The target was a DUF4177 domain-containing protein from a Myxococcales bacterium.

Target sequence: MAHYVYKLVPAQTFASNWDERPTATEQLERFLAGEGEAGWHYPAEAVTIKIWATGSGERHKHASLAPAHGGTHILATKRLR

Starting minibinder: SSAKVEVESENGIRIKVVKEGDKVQVDVDVKKGLKGPTAEDLDEIFDVLFEIADKFRENPEADLSDLFEKVIRLLDRFMR

This is the structural model for those sequences.
């Protein structure tokens, strides 16, 4: 019989400057890879990506993982066997 | 001074560009979720966003439609 557990995960925001390591995208990848290795499935993912930049050369990246339609938490599921 | 442009594609990608003084912010919201983009894929999209920011800073009345379409096209590959 399949059994499921659930967790509510707050929306995740990852940020980096132009040259920072890990970059915002590497941070997002690491988060999702870790969750996947732990068996968590994220059935609804909304990705918000944002940059800002100035004429003086400042550049910043942001990536966010949030539930679709403006919620504050993601319902992740894991199938226990 | 400030300026703003906002577009939304049929497939639920919203792009908002805001200039306040020398600073430009570009927000992209993908509400349907994405499957499988790598960091490399997202970095390609970020490069286009910075191009949008630079062009909008130089001329807030610039036609950004080709660049918006490029962002939408790059994201569309991963939408589910």
């Amino acid at each position: 019989m399949a059994h499921y557990v659930y967790k509510l995960v707050p929306a995740q925001t990852f940020a980096s400057n132009w040259d920072e390591r890990p970059t915002a995208t590497e941070q997002l990848e690491r988060f999702l890879a870790g969750e996947g290795e732990a068996g968590w499935h994220y059935p609804a993912e909304a990705v918000t990506i944002k940059i800002w930049a100035t004429g003086s050369g400042e550049r910043h990246k942001h990536a966010s993982l949030a539930p679709a339609h403006g919620g504050t938490h993601i319902l992740a599921t894991k199938r226990l066997r | 001074s400030s300026a703003k442009v906002e577009v939304e594609s049929e497939n639920g990608i919203r792009i908002k560009v805001v200039k306040e003084g020398d600073k430009v912010q570009v927000d992209v919201d993908v509400k349907k979720g994405l499957k499988g983009p790598t960091a490399e894929d997202l970095d390609e999209i970020f490069d286009v966003l910075f191009e949008i920011a630079d062009k909008f800073r130089e001329n807030p009345e610039a036609d950004l439609s080709d660049l918006f379409e490029k962002v939408i096209r790059l994201l569309d590959r991963f939408m589910r």

All structures and binding effects described here are computed estimates that would need confirming by experiment.

## Step 1: positions 23 and 24

With Lys23→Glu/Val24→Ile in the binder, predicted binding was greatly diminished relative to the starting design, which remained the incumbent. On the binder's third strand, Lys23 had rested against target Trp52 and Thr54, while Val24 shared a backbone hydrogen bond with target Ala53. The variant could not be placed reliably, leaving the cause unclear.

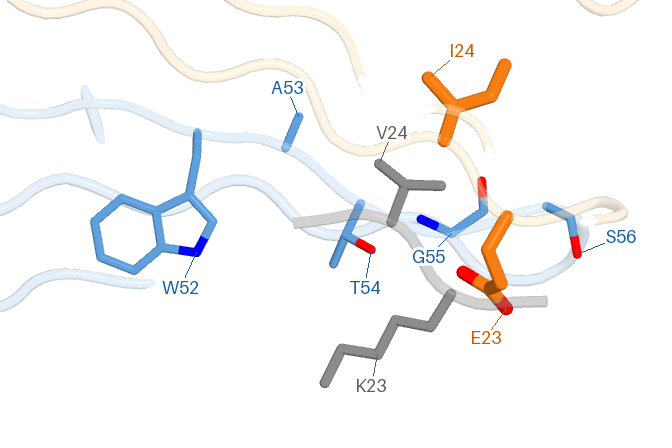
Lys23→Glu/Val24→Ile near target Trp52, Ala53 and Thr54, with old side chains gray, new ones orange and target residues blue. Dashes in these pictures mark polar contacts in a single prediction; the description keeps to bonds found in a majority of the models.

## Step 2: positions 22 and 24

Applied to the incumbent, Asp22→Gly/Val24→Lys was predicted to disfavor binding strongly. Binder loop residue Asp22 had hydrogen-bonded to the backbone of target Gly55, beside Val24's pairing with the target strand. No convincing complex emerged; a looser loop or a new charge may have disturbed that pairing.

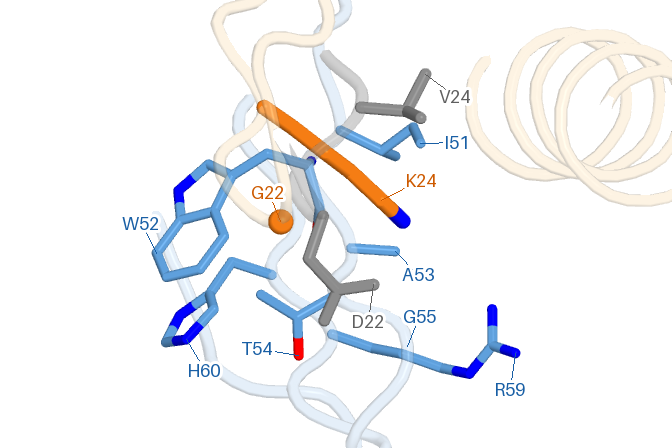
Asp22→Gly/Val24→Lys overlaid on the earlier pose, near target Ala53 and Gly55.

## Step 3: positions 23 and 43

According to the prediction, the Lys23→Ile/Asp43→Asn variant bound worse than the incumbent. Asp43, on the binder's first helix, had hydrogen-bonded to target Thr25 and formed a salt bridge with target Lys61. Neutral asparagine cannot form that bridge, a possible cost, but the variant's placement was uncertain and Ile23 may also have contributed.

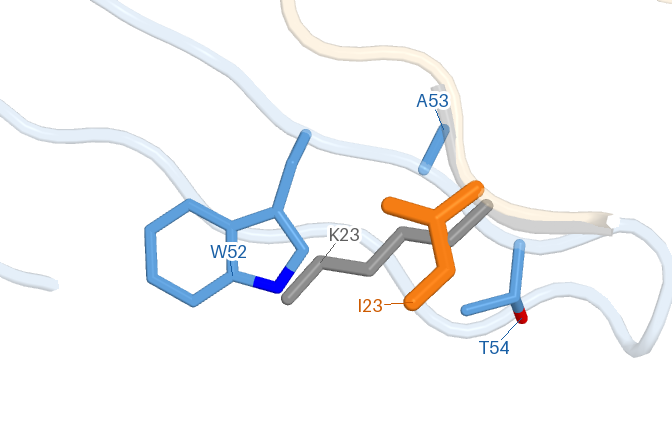
Lys23→Ile beside target Trp52, Ala53 and Thr54.

## Step 4: positions 23 and 31

In the presence of Lys23→Leu/Lys31→Leu, modelled binding appeared essentially unaffected, and the incumbent stayed. Leu23 kept the contact with target Trp52 but lost Thr54, while loop position 31 gave up only a glancing touch on target Ala68. Neither binder lysine seemed essential.

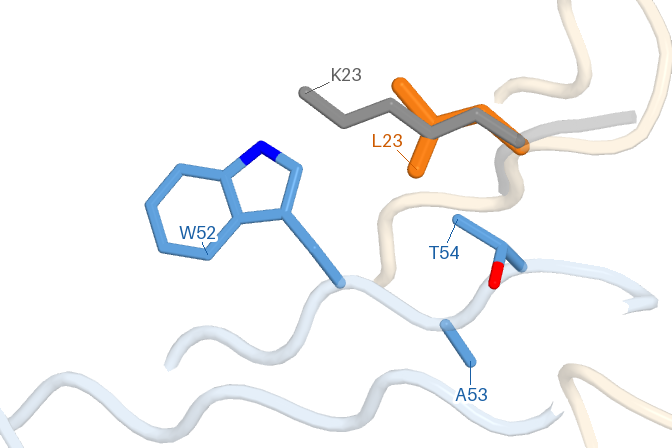
Lys23→Leu beside target Trp52, Ala53 and Thr54.

## Step 5: positions 23 and 31

Applied to the incumbent, Lys23→Arg/Lys31→Arg was computed to be roughly binding-neutral and was not kept. Arg23, long and positive like lysine, preserved the packing against target Trp52 and Thr54. Arg31 remained peripheral, grazing target His69 instead of Ala68.

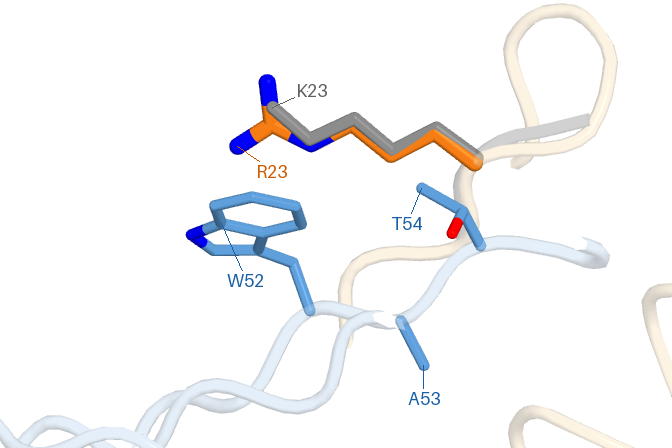
Lys23→Arg beside target Trp52, Ala53 and Thr54.

## Step 6: positions 25 and 37

The Gln25→Glu/Pro37→Phe variant was predicted to bind better than the incumbent, and replaced it. On the binder's third strand, Glu25 retained glutamine's contacts with target Lys50 and Trp52 and added a salt bridge to that lysine. In the binder's loop, Pro37 had only brushed target Glu29, whereas Phe37 lay against target Leu28. Charge pairing, added hydrophobic contact or both could explain the gain.

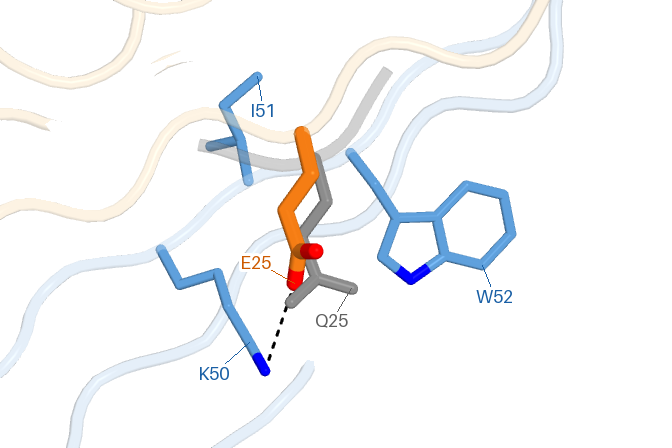
Gln25→Glu beside target Lys50, Ile51 and Trp52.

## Step 7: positions 23 and 46

With Lys23→Arg/Phe46→Tyr, predicted binding was about unchanged, so the incumbent stood. Arg23 kept lysine's contacts. On the first helix, Tyr46 met target Thr25, Ile49, Ile51 and Lys61 as phenylalanine had, adding a hydrogen bond to the backbone of target His62. Binder Phe50 also reached target Trp18, but binder Asp43 lost its salt bridge, perhaps offsetting these additions.

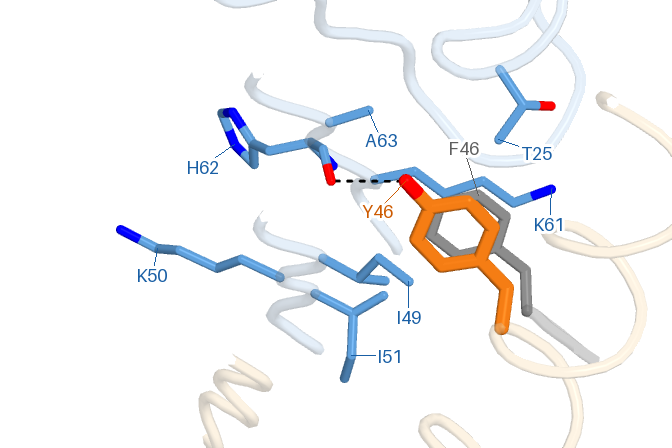
Phe46→Tyr among target Thr25, Ile49, Ile51, Lys61 and His62.

## Step 8: positions 42 and 50

Introduced into the incumbent, Leu42→Arg/Phe50→Tyr heavily disfavored predicted binding. From the binder's first helix, Leu42 had touched target Thr25, and Phe50 had nestled among target Ile51, Ala53, Arg59 and Lys61. Burying a charge or a hydroxyl there may have been costly, although there was no dependable structure to check.

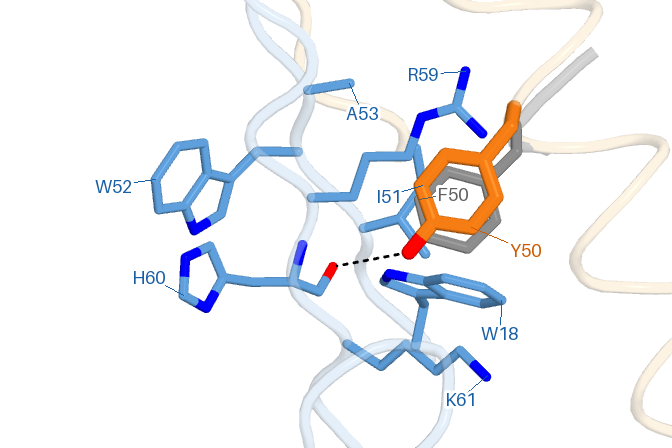
Phe50→Tyr among target Trp18, Ile51, Ala53, Arg59 and Lys61.

## Step 9: positions 26 and 50

According to the prediction, the Val26→Leu/Phe50→Asp variant bound far worse than the incumbent. Binder Val26 had both paired its backbone with target Ile51 and packed against it. The new arrangement was unresolved, but leucine may have crowded the strand, and a short, charged aspartate would be a poor replacement for Phe50's broad ring.

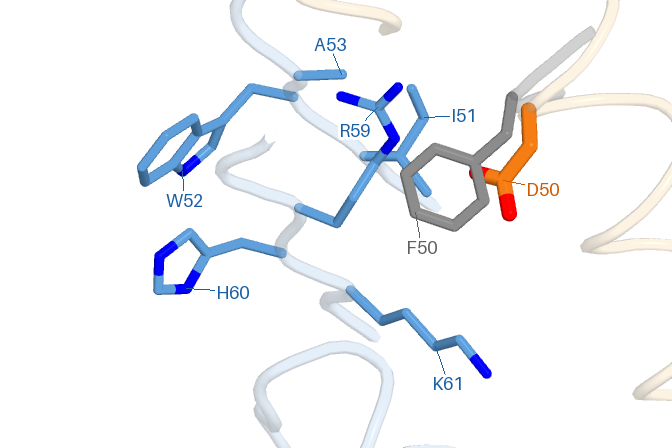
Phe50→Asp overlaid on the earlier pose, near target Ile51, Arg59 and Lys61.

## Step 10: positions 49 and 75

In the presence of Leu49→Gly/Leu75→Val, computed binding appeared diminished. Binder Leu49 had leaned on target Ile51, which glycine scarcely reached, and position 75 on the second helix lost its faint contact with target Ile49. Binder Ile45 and Phe46 gained contacts with target Ile49 and His62, respectively, apparently too little to offset thinner packing or glycine's tendency to loosen helices.

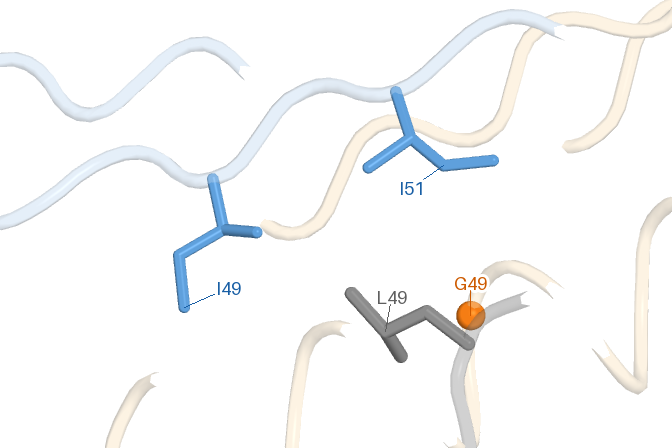
Leu49→Gly beside target Ile49 and Ile51.

## Step 11: positions 39 and 53

Applied to the incumbent, Ala39→Lys/Ala53→Ile was predicted to disfavor binding sharply. Binder Ala39 had fitted against target Thr25 and Glu29, its backbone hydrogen-bonding to the latter. In the variant the binder shifted, with Lys39 close to the similarly charged target Arg21. Binder position 53, previously marginal, now pressed on target Ala53 and Thr54.

Binder Val28 now paired with target Ile51, and binder Asp22 lost its bonds to target Gly55. Either bulkier helix residue could have pushed the strands out of register.

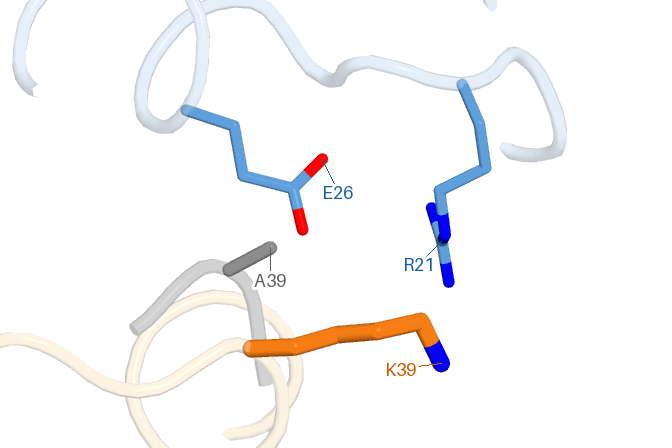
Ala39→Lys near target Arg21 and Glu26, with the old binder overlaid on the new pose.

## Step 12: positions 39 and 46

The Ala39→Arg/Phe46→Arg variant was computed to bind far worse than the incumbent, and had no well-defined placement. Arginine may have been too large for alanine's spot against the target helix, or too polar for Phe46's place between target Ile49, Ile51 and the positive Lys61.

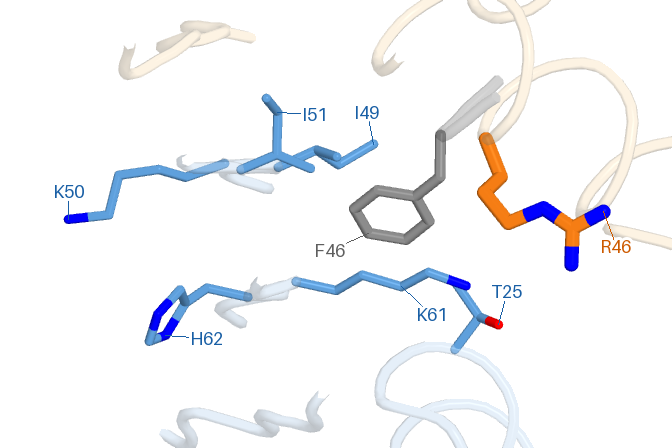
Phe46→Arg overlaid on the earlier pose, near target Ile49, Ile51 and Lys61.

## Step 13: positions 23 and 46

With Lys23→Arg/Phe46→Met, predicted binding was greatly enhanced, and this variant became the incumbent. Both new residues kept their predecessors' partners. Elsewhere, binder Leu34 traded contact with target Val47 for a backbone hydrogen bond to target Ala44, the backbone of binder Ala39 bonded to target Thr25, and binder Phe50 reached target Trp18.

Flexible, nonpolar methionine may have let the helix settle more snugly. Arg23's earlier neutral showings fit that reading, but neither substitution was tested alone.

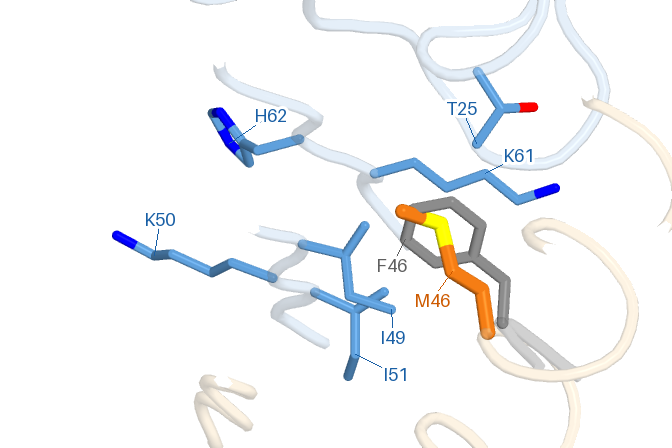
Phe46→Met among target Thr25, Ile49, Ile51 and Lys61.

## Step 14: positions 43 and 50

Applied to the incumbent, Asp43→Ile/Phe50→Glu strongly disfavored modelled binding, and no trustworthy complex formed. Isoleucine could not supply Asp43's hydrogen bonds to target Thr23 and Thr25 or its bridge to target Lys61. Glutamate put a charge where Phe50 had met target Trp18, Ile51 and their neighbors. Either loss might have mattered.

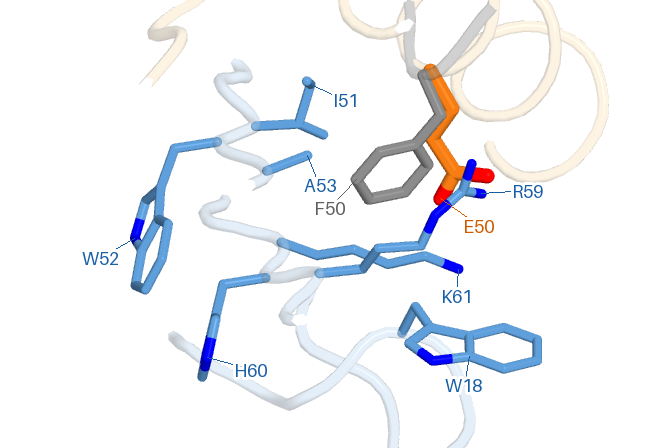
Phe50→Glu overlaid on the earlier pose, near target Trp18, Ile51, Arg59 and Lys61.

## Step 15: positions 35 and 46

According to the prediction, the Lys35→Arg/Met46→Arg variant bound far worse than the incumbent. Binder loop residue Lys35 had no persistent target partner, whereas Met46 had sat against target Ile49, Ile51 and Lys61. Positive charge at position 46 seemed the likelier cause, as in step 12, though the variant's docking was uncertain.

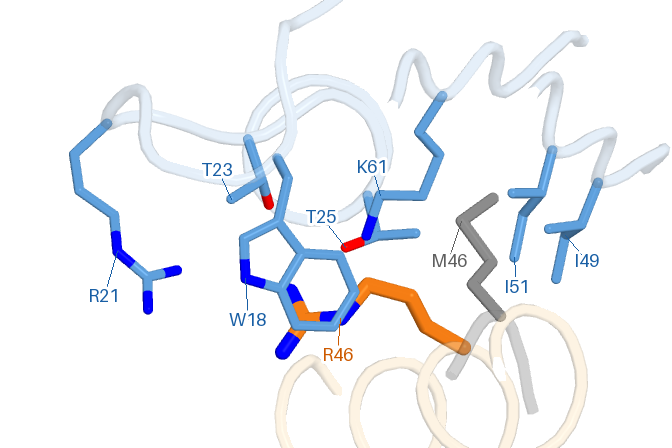
Met46→Arg near target Trp18, Thr25, Ile49, Ile51 and Lys61.

## Step 16: positions 35 and 42

In the presence of Lys35→Arg/Leu42→Phe, predicted binding appeared diminished. Arg35 made no lasting target contact, while Phe42 kept leucine's contact with target Thr25 and added target Ile49. However, binder Leu34 lost its bond to target Ala44, and binder Asp43 its packing against target Thr25, suggesting that the larger ring displaced nearby residues.

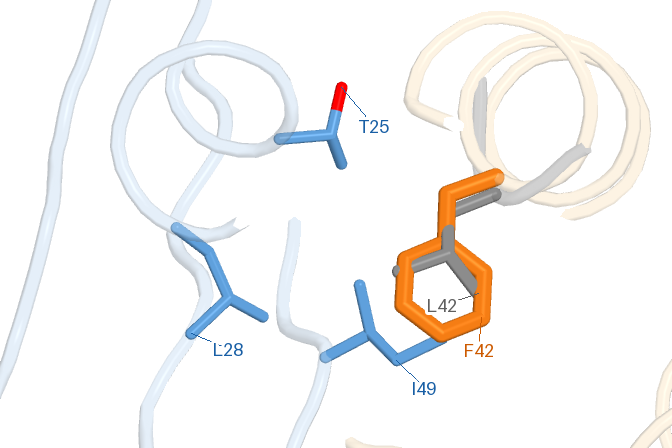
Leu42→Phe beside target Thr25, Leu28 and Ile49.

## What this target wants

The best design came from step 13. It carried Lys23→Arg/Gln25→Glu/Pro37→Phe/Phe46→Met and was predicted to bind far better than the start, with a confidently modelled interface.

Final sequence: SSAKVEVESENGIRIKVVKEGDRVEVDVDVKKGLKGFTAEDLDEIMDVLFEIADKFRENPEADLSDLFEKVIRLLDRFMR

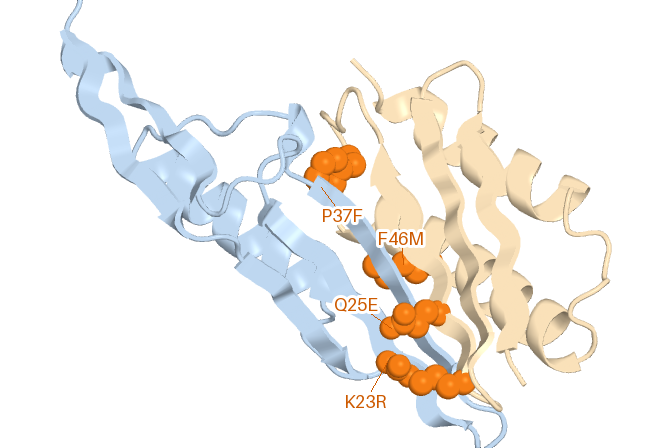
The final complex, with the target pale blue, the binder pale orange and side chains that differ from the start as orange spheres.

The predictions favored a binder whose residues 22, 24, 26 and 28 paired backbones with target Gly55, Ala53, Ile51 and Ile49. Along that strand, Glu25 complemented target Lys50, while position 23 tolerated lysine, arginine or leucine against target Trp52. The loop's Phe37, which arrived with Glu25, covered target Leu28 and Val47.

On the binder's first helix, they favored small Ala39 and a nonpolar face of Leu42, Met46, Leu49 and Phe50. Around it, binder Asp43 and Asp54 bridged to target Lys61 and Arg59, and binder Arg57 bonded to the backbone of target Ala53.

Because substitutions came in pairs, individual preferences remain inferences. The predictions argued against charge at binder positions 39, 42, 46 and 50, aromatic bulk at 42, glycine at 49, and replacing Val24, Val26, Asp43 or Phe50.